# Substitutions in a minibinder against a Pseudomonas WGR domain-containing protein

The target was a WGR domain-containing protein from Pseudomonas.

Target sequence: MSRHFCLTRRSPGVVTRIECAIHPLAGGQGLWTLLCAAGLDAAQPSAVKAQGPFHGLAEAQAVLGEIIDNLRGQGYRNVDEPSIWCLHMQAELRRQNAGRGHPAGDFRWVP

Starting binder sequence: SLSEKVYEVIEREVRKHARVVEAGENKIRFKTKSGREYVIVIDSDEDEVRIYDAEDYERGLDENADVFYITSPEDLPALADYLHAIYLRRRA

Backbone model:
Amino acid sequence: MSRHFCLTRRSPGVVTRIECAIHPLAGGQGLWTLLCAAGLDAAQPSAVKAQGPFHGLAEAQAVLGEIIDNLRGQGYRNVDEPSIWCLHMQAELRRQNAGRGHPAGDFRWVP
Amino acid sequence: SLSEKVYEVIEREVRKHARVVEAGENKIRFKTKSGREYVIVIDSDEDEVRIYDAEDYERGLDENADVFYITSPEDLPALADYLHAIYLRRRA
């Protein structure tokens, strides 16, 4: 299964877009997150969200698959072009990783 | 008004897929089929739809809201799709 999807849907007068990706969280604990960006098919998303954490790749893949299947049932279709919102999702991943992946010494990580 | 249209879209989507627990002028609280509970607040002053886990809302944790920015009627289909995909799907 792919780990990143870009999907669009044509509605009267507008094209809507959702991008979803799963990614490991920092910290080496086998945790994963699902990142979504949503809005009009335009330069800026209206929302960016992370879901999780998930315990392992298989759990994250299952949730991603449900979202993609639901979107396809609503008329969304894959686009093969590169992500237009990858930087927005990377910024959200950076926020999620704040306080993770710092194995040296005593520190606390809050998800 | 845009805020009235936003409310109509949210209420329509929520009532199709979930159970409304409480509805106010700019607020809808609902429970999904999986049993999770959310509060949606329409903040027309900031052009935002704010979506909270109900516990976070009750604790006043505004920083935990998922924010969907909405500035024109063109955004309404994207809002409806986002709610359905993230919050109103069978296992949300």

All structures and binding effects described here were predicted computationally, not measured.

Trial 1. The modeled complex suggested that R89Y greatly loosened binding relative to the reference, the best design so far (here, the starting binder). In a binder loop, tyrosine kept arginine's hydrogen bond to target Q51 but gave up its salt bridge to target E66, and binder Y87 lost its hydrogen bond to target K49. The rigid ring may have been hard to accommodate.

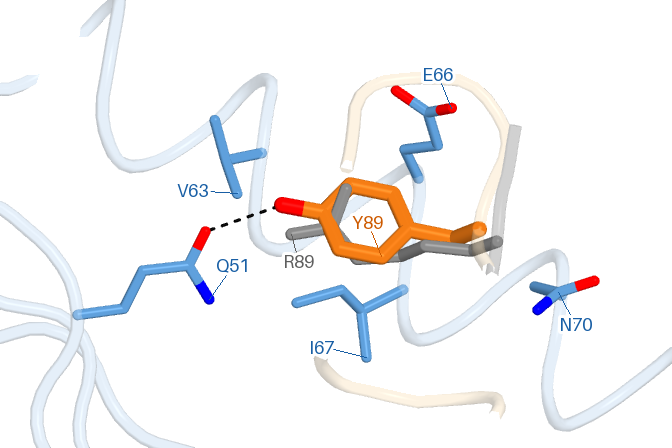
R89Y near target Q51, E66 and I67, with the old side chain gray, the new one orange and target residues blue. Only one of the repeated predictions is pictured each time, with dashes for its possible hydrogen bonds; the text follows the consensus of the predictions, so the two can differ.

Trial 2. For D81N, the predicted binding verdict was much worse. In the binder's third helix, D81 had formed a salt bridge with target R9 and hydrogen bonds with T16 and Y76. With neutral asparagine, the binder docked differently, and N81 bonded to the backbone of target S83. The negative charge probably helped fix the original pose.

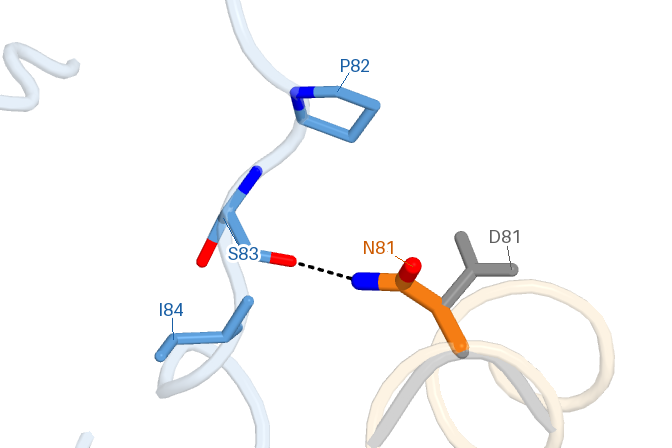
D81N near target P82, S83 and I84, with the old binder laid onto the new pose.

Trial 3. I86Y was likely a major setback. The isoleucine, on the same helix, had rested against target C36 and K49, and the variant could not be placed reliably. Tyrosine was perhaps too large for this space.

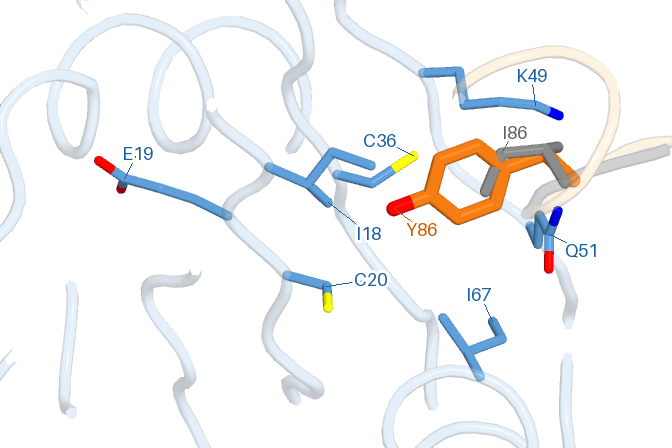
I86Y near target C36, K49 and I67.

Trial 4. Predicted affinity for the A78V variant went up, and it became the reference. Valine kept this helix position's contacts with target T16 and G39 and reached A38 too. Binder I86 also met target I67, although binder D81 lost its hydrogen bond to T16. The added methyl groups plausibly filled spare room against the target's strands.

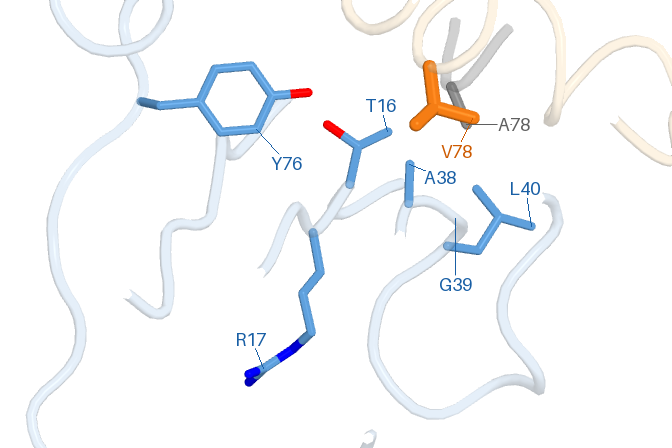
A78V near target T16, A38 and G39.

Trial 5. The model suggested that P77Q loosened binding sharply. Proline had only grazed target R9, and glutamine added little. Although contacts appeared elsewhere, binder F68 and Y69 both lost their hold on target S46. Proline's rigidity may have helped position the third helix and the neighboring strand.

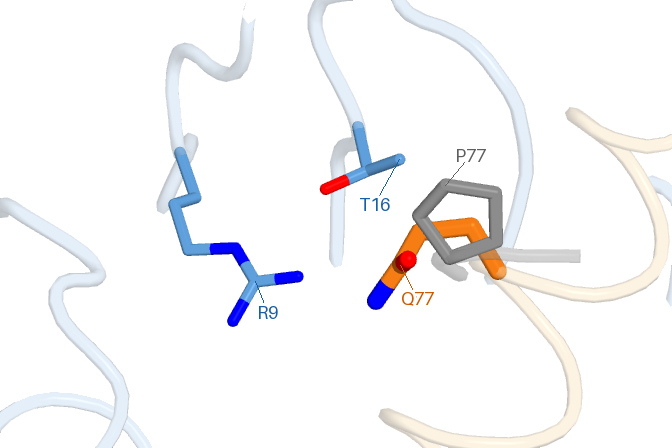
P77Q near target R9 and T16.

Trial 6. The computed verdict on A85S was weaker binding. Serine stayed against target L71 and added a hydrogen bond to target Q74, while binder H84 lost its bond to target N70. A polar hydroxyl beside leucine probably suited this helix position less than alanine's plain methyl.

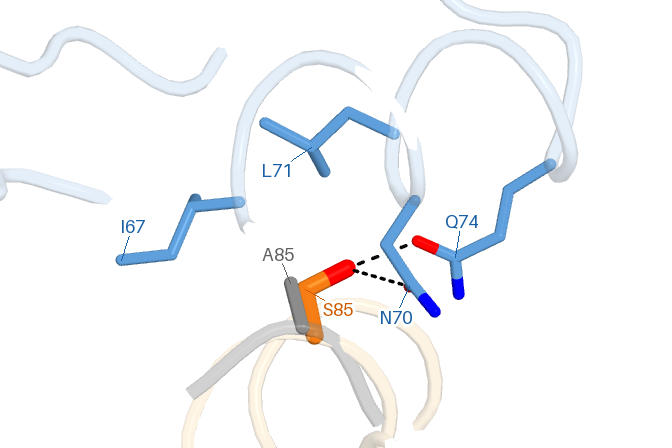
A85S near target N70, L71 and Q74.

Trial 7. V67G was predicted to be a large step back. Both residues only brushed target S46 and A47, and the main contact lost was a distant salt bridge from binder R91 to target E66. The contacts explained little, but glycine may have destabilized the binder's fifth strand, since valine favors strands and glycine makes them flexible.

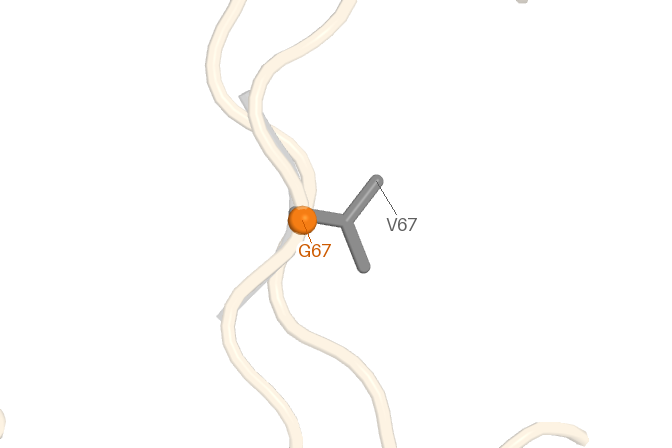
V67G, with no target residue close enough to be drawn.

Trial 8. Predicted affinity fell steeply with A85G. Glycine removed the methyl that had touched target L71, and no dependable docking emerged. It also tends to weaken helices. Together with A85S, this suggested a need for a small, nonpolar, helix-forming residue.

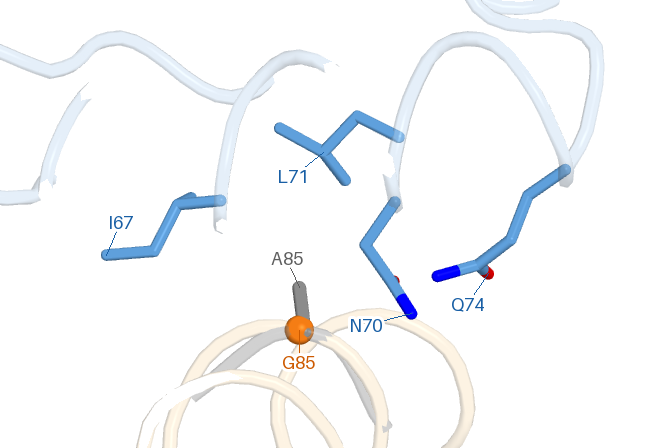
A85G laid onto the earlier design's pose, near target I67, N70, L71 and Q74.

Trial 9. The modeled complex indicated that D66E in the binder loosened binding. Glutamate kept this strand residue's charge and its contact with target K49, and binder R91 gained a backbone hydrogen bond to target E66. The contacts did not account for the decline, though the longer side chain may have fitted less well.

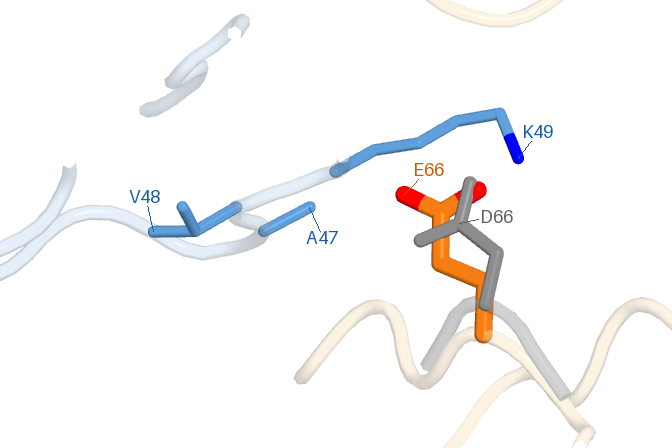
Binder D66E near target A47, V48 and K49.

Trial 10. For F68I, the modeled verdict was far weaker binding. From the fifth strand, phenylalanine had lain across target S46 and A47, whereas isoleucine reached only A47. A flat ring seemed to cover this stretch better than a branched side chain.

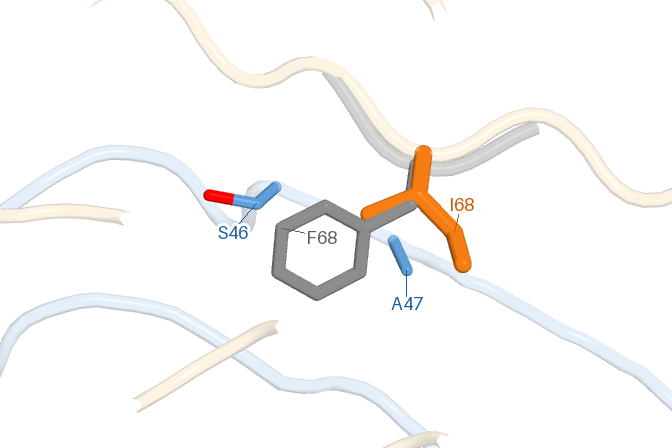
F68I near target S46 and A47.

Trial 11. H84Y was likely a setback. In the reference, this helix histidine hydrogen-bonded to target N70 and Q74. Tyrosine touched both but bonded to neither, presumably because it lacked the ring nitrogens that suited those amides.

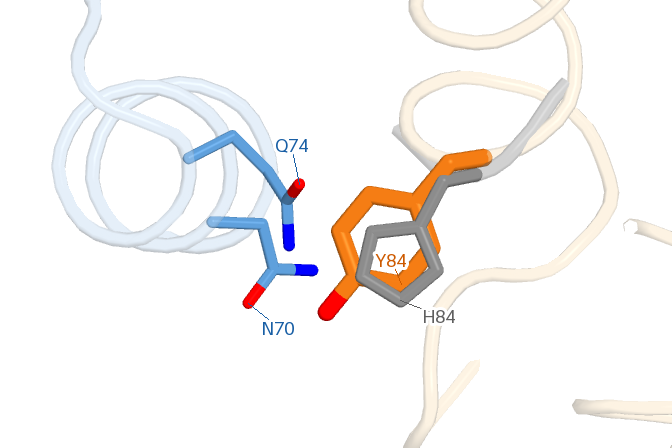
H84Y near target N70 and Q74.

Trial 12. Predicted affinity for the Y82E variant dropped heavily. Tyrosine had extended from the third helix onto target A38 and A47, and with glutamate the binder's placement became uncertain. Burying a charge against alanines, in place of an aromatic ring, was probably costly.

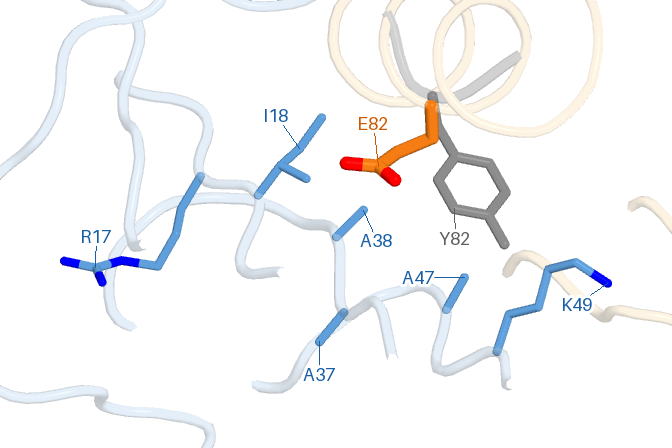
Y82E laid onto the earlier design's pose, near target I18, A38, A47 and K49.

Trial 13. Modeling suggested that F68L greatly loosened binding. It gave no trustworthy complex, so leucine's contacts could not be assessed. As with isoleucine, hydrophobicity alone apparently could not replace the ring over target S46 and A47.

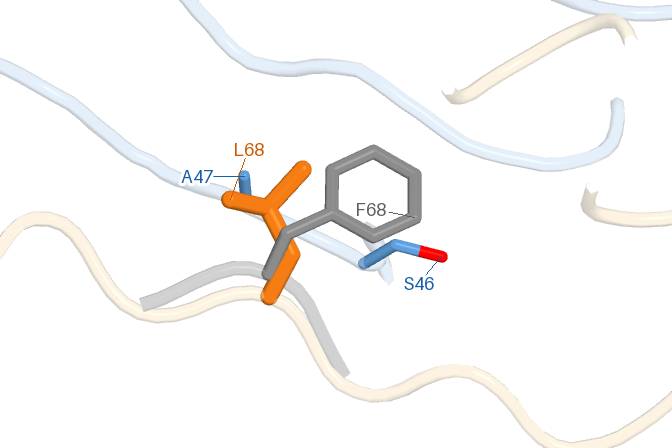
F68L laid onto the earlier design's pose, near target S46 and A47.

Trial 14. The predicted verdict on binder D66N was roughly steady binding, so the reference stayed. Asparagine kept the contact with target K49 and added a hydrogen bond to the backbone of target V48. Read alongside D66E, this suggested that length mattered more here than charge.

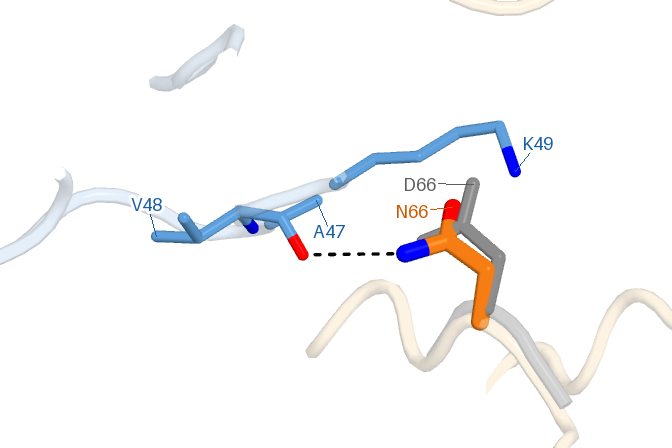
Binder D66N near target A47, V48 and K49.

Trial 15. D75Q was likely an improvement, and it joined A78V in the reference. Early in the third helix, aspartate had scarcely reached target L40 and S46. Glutamine settled against L40 and hydrogen-bonded to S46, while binder V78 shifted from target A38 to I18. A longer, neutral side chain plausibly suited this mix of nonpolar and polar neighbors.

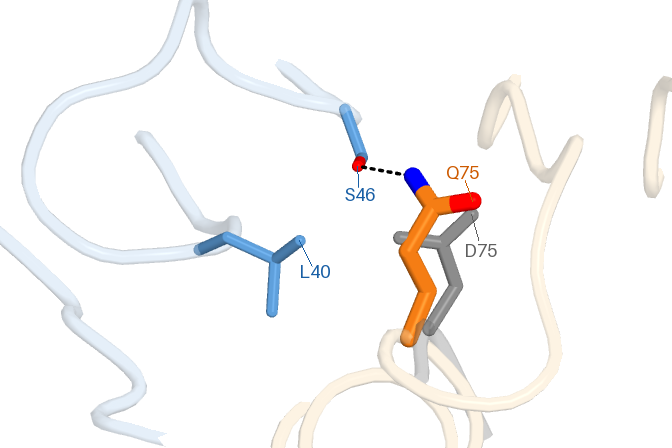
D75Q near target L40 and S46.

Trial 16. Predicted affinity stayed about the same with R89V, which was not kept. Valine gave up arginine's salt bridge to target E66 and contact with I67, touching target N70 instead. Binder I86 left target C36 and K49, but new hydrogen bonds, including binder R90 to target Q51, may have compensated. The salt bridge thus looked dispensable, which pointed to bulk as the trouble with R89Y, although the references differed.

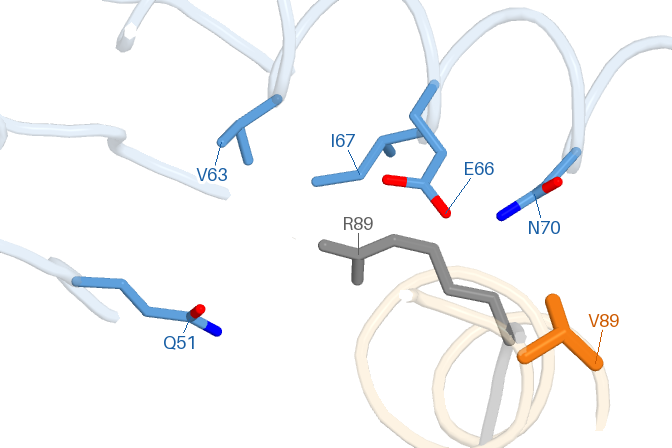
R89V near target E66, I67 and N70.

Trial 17. The modeled complex suggested that Y69N left binding essentially unchanged, and the reference stood. This fifth-strand residue hydrogen-bonded to target S46 through its backbone. Asparagine preserved that arrangement, which probably explained why the ring was not missed.

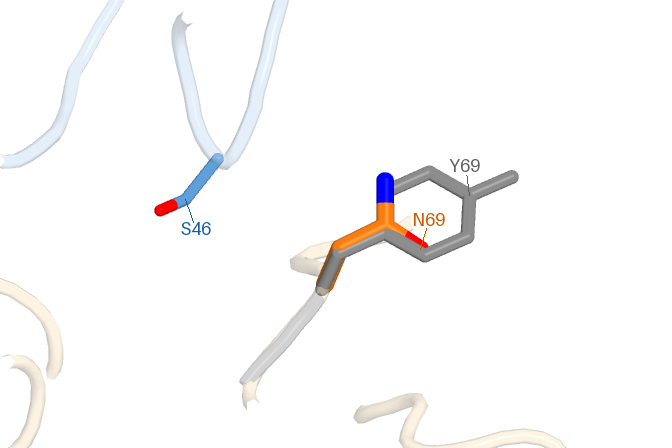
Y69N near target S46.

Trial 18. For F68L, now on the reference containing Q75, the computed verdict was again much weaker binding. This time leucine could be placed, touching target A47 but missing S46, as isoleucine had. Binder V78 also slid from target I18 back to A38. Ring coverage again appeared to matter.

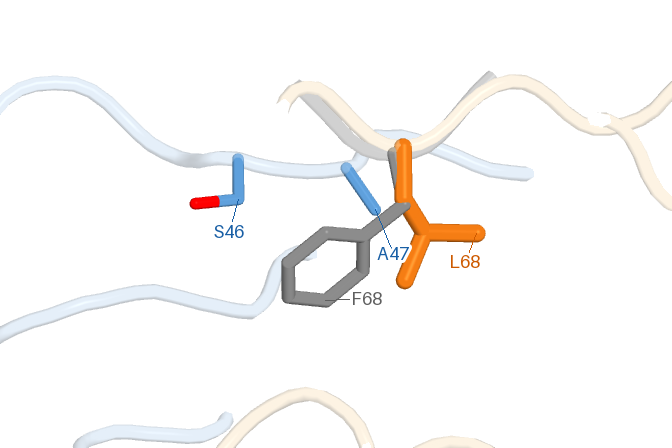
F68L near target S46 and A47.

Trial 19. R91K was likely a wash and was not carried forward. Near the binder's C-terminus, lysine still touched target E66 but lacked arginine's salt bridge. That loop interaction apparently contributed little.

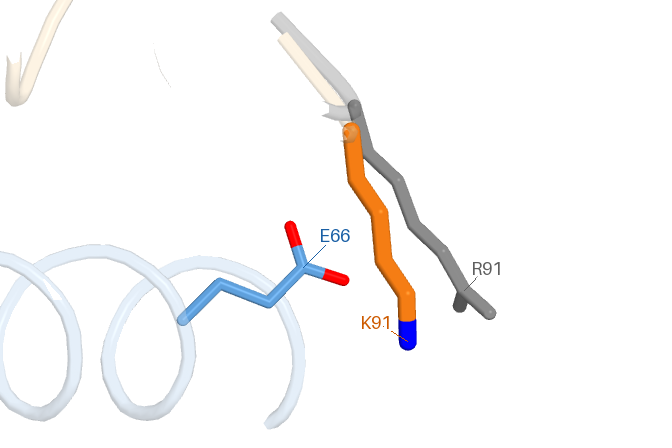
R91K near target E66.

The best design carried A78V and D75Q. It was predicted to bind far better than the starting binder, with a confidently modeled interface.

Final binder sequence: SLSEKVYEVIEREVRKHARVVEAGENKIRFKTKSGREYVIVIDSDEDEVRIYDAEDYERGLDENADVFYITSPEQLPVLADYLHAIYLRRRA

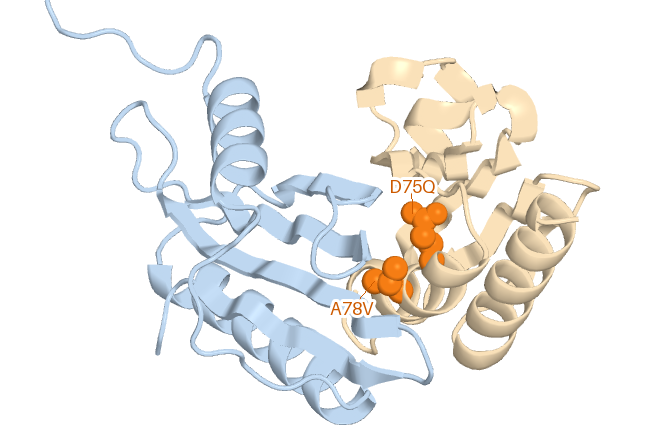
The whole final complex, with the target pale blue, the binder pale orange and side chains that differ from the start as orange spheres.

The predictions favored a binder whose third helix and fifth strand carried the interface. On the helix, they favored a long, neutral polar residue at 75 for target L40 and S46, and a compact hydrophobic one at 78 for T16, I18 and G39. Aspartate at 81 suited target R9, and tyrosine at 82 covered A38 and A47. Histidine at 84 matched target N70 and Q74, alanine at 85 fitted against L71, and isoleucine at 86 lay against C36, K49 and I67.

On the strand, the predictions favored phenylalanine at 68 over target S46 and A47, a short polar residue at 66 beside target K49, and backbone hydrogen bonding from 69 to S46. Binder positions 69, 89 and 91 each tolerated a substitution. The changes to avoid, by these predictions, were tyrosine at binder positions 84, 86 or 89, glycine at 67 or 85, serine at 85, glutamate at 66 or 82, and loss of the ring at 68, the proline at 77 or the charge at 81.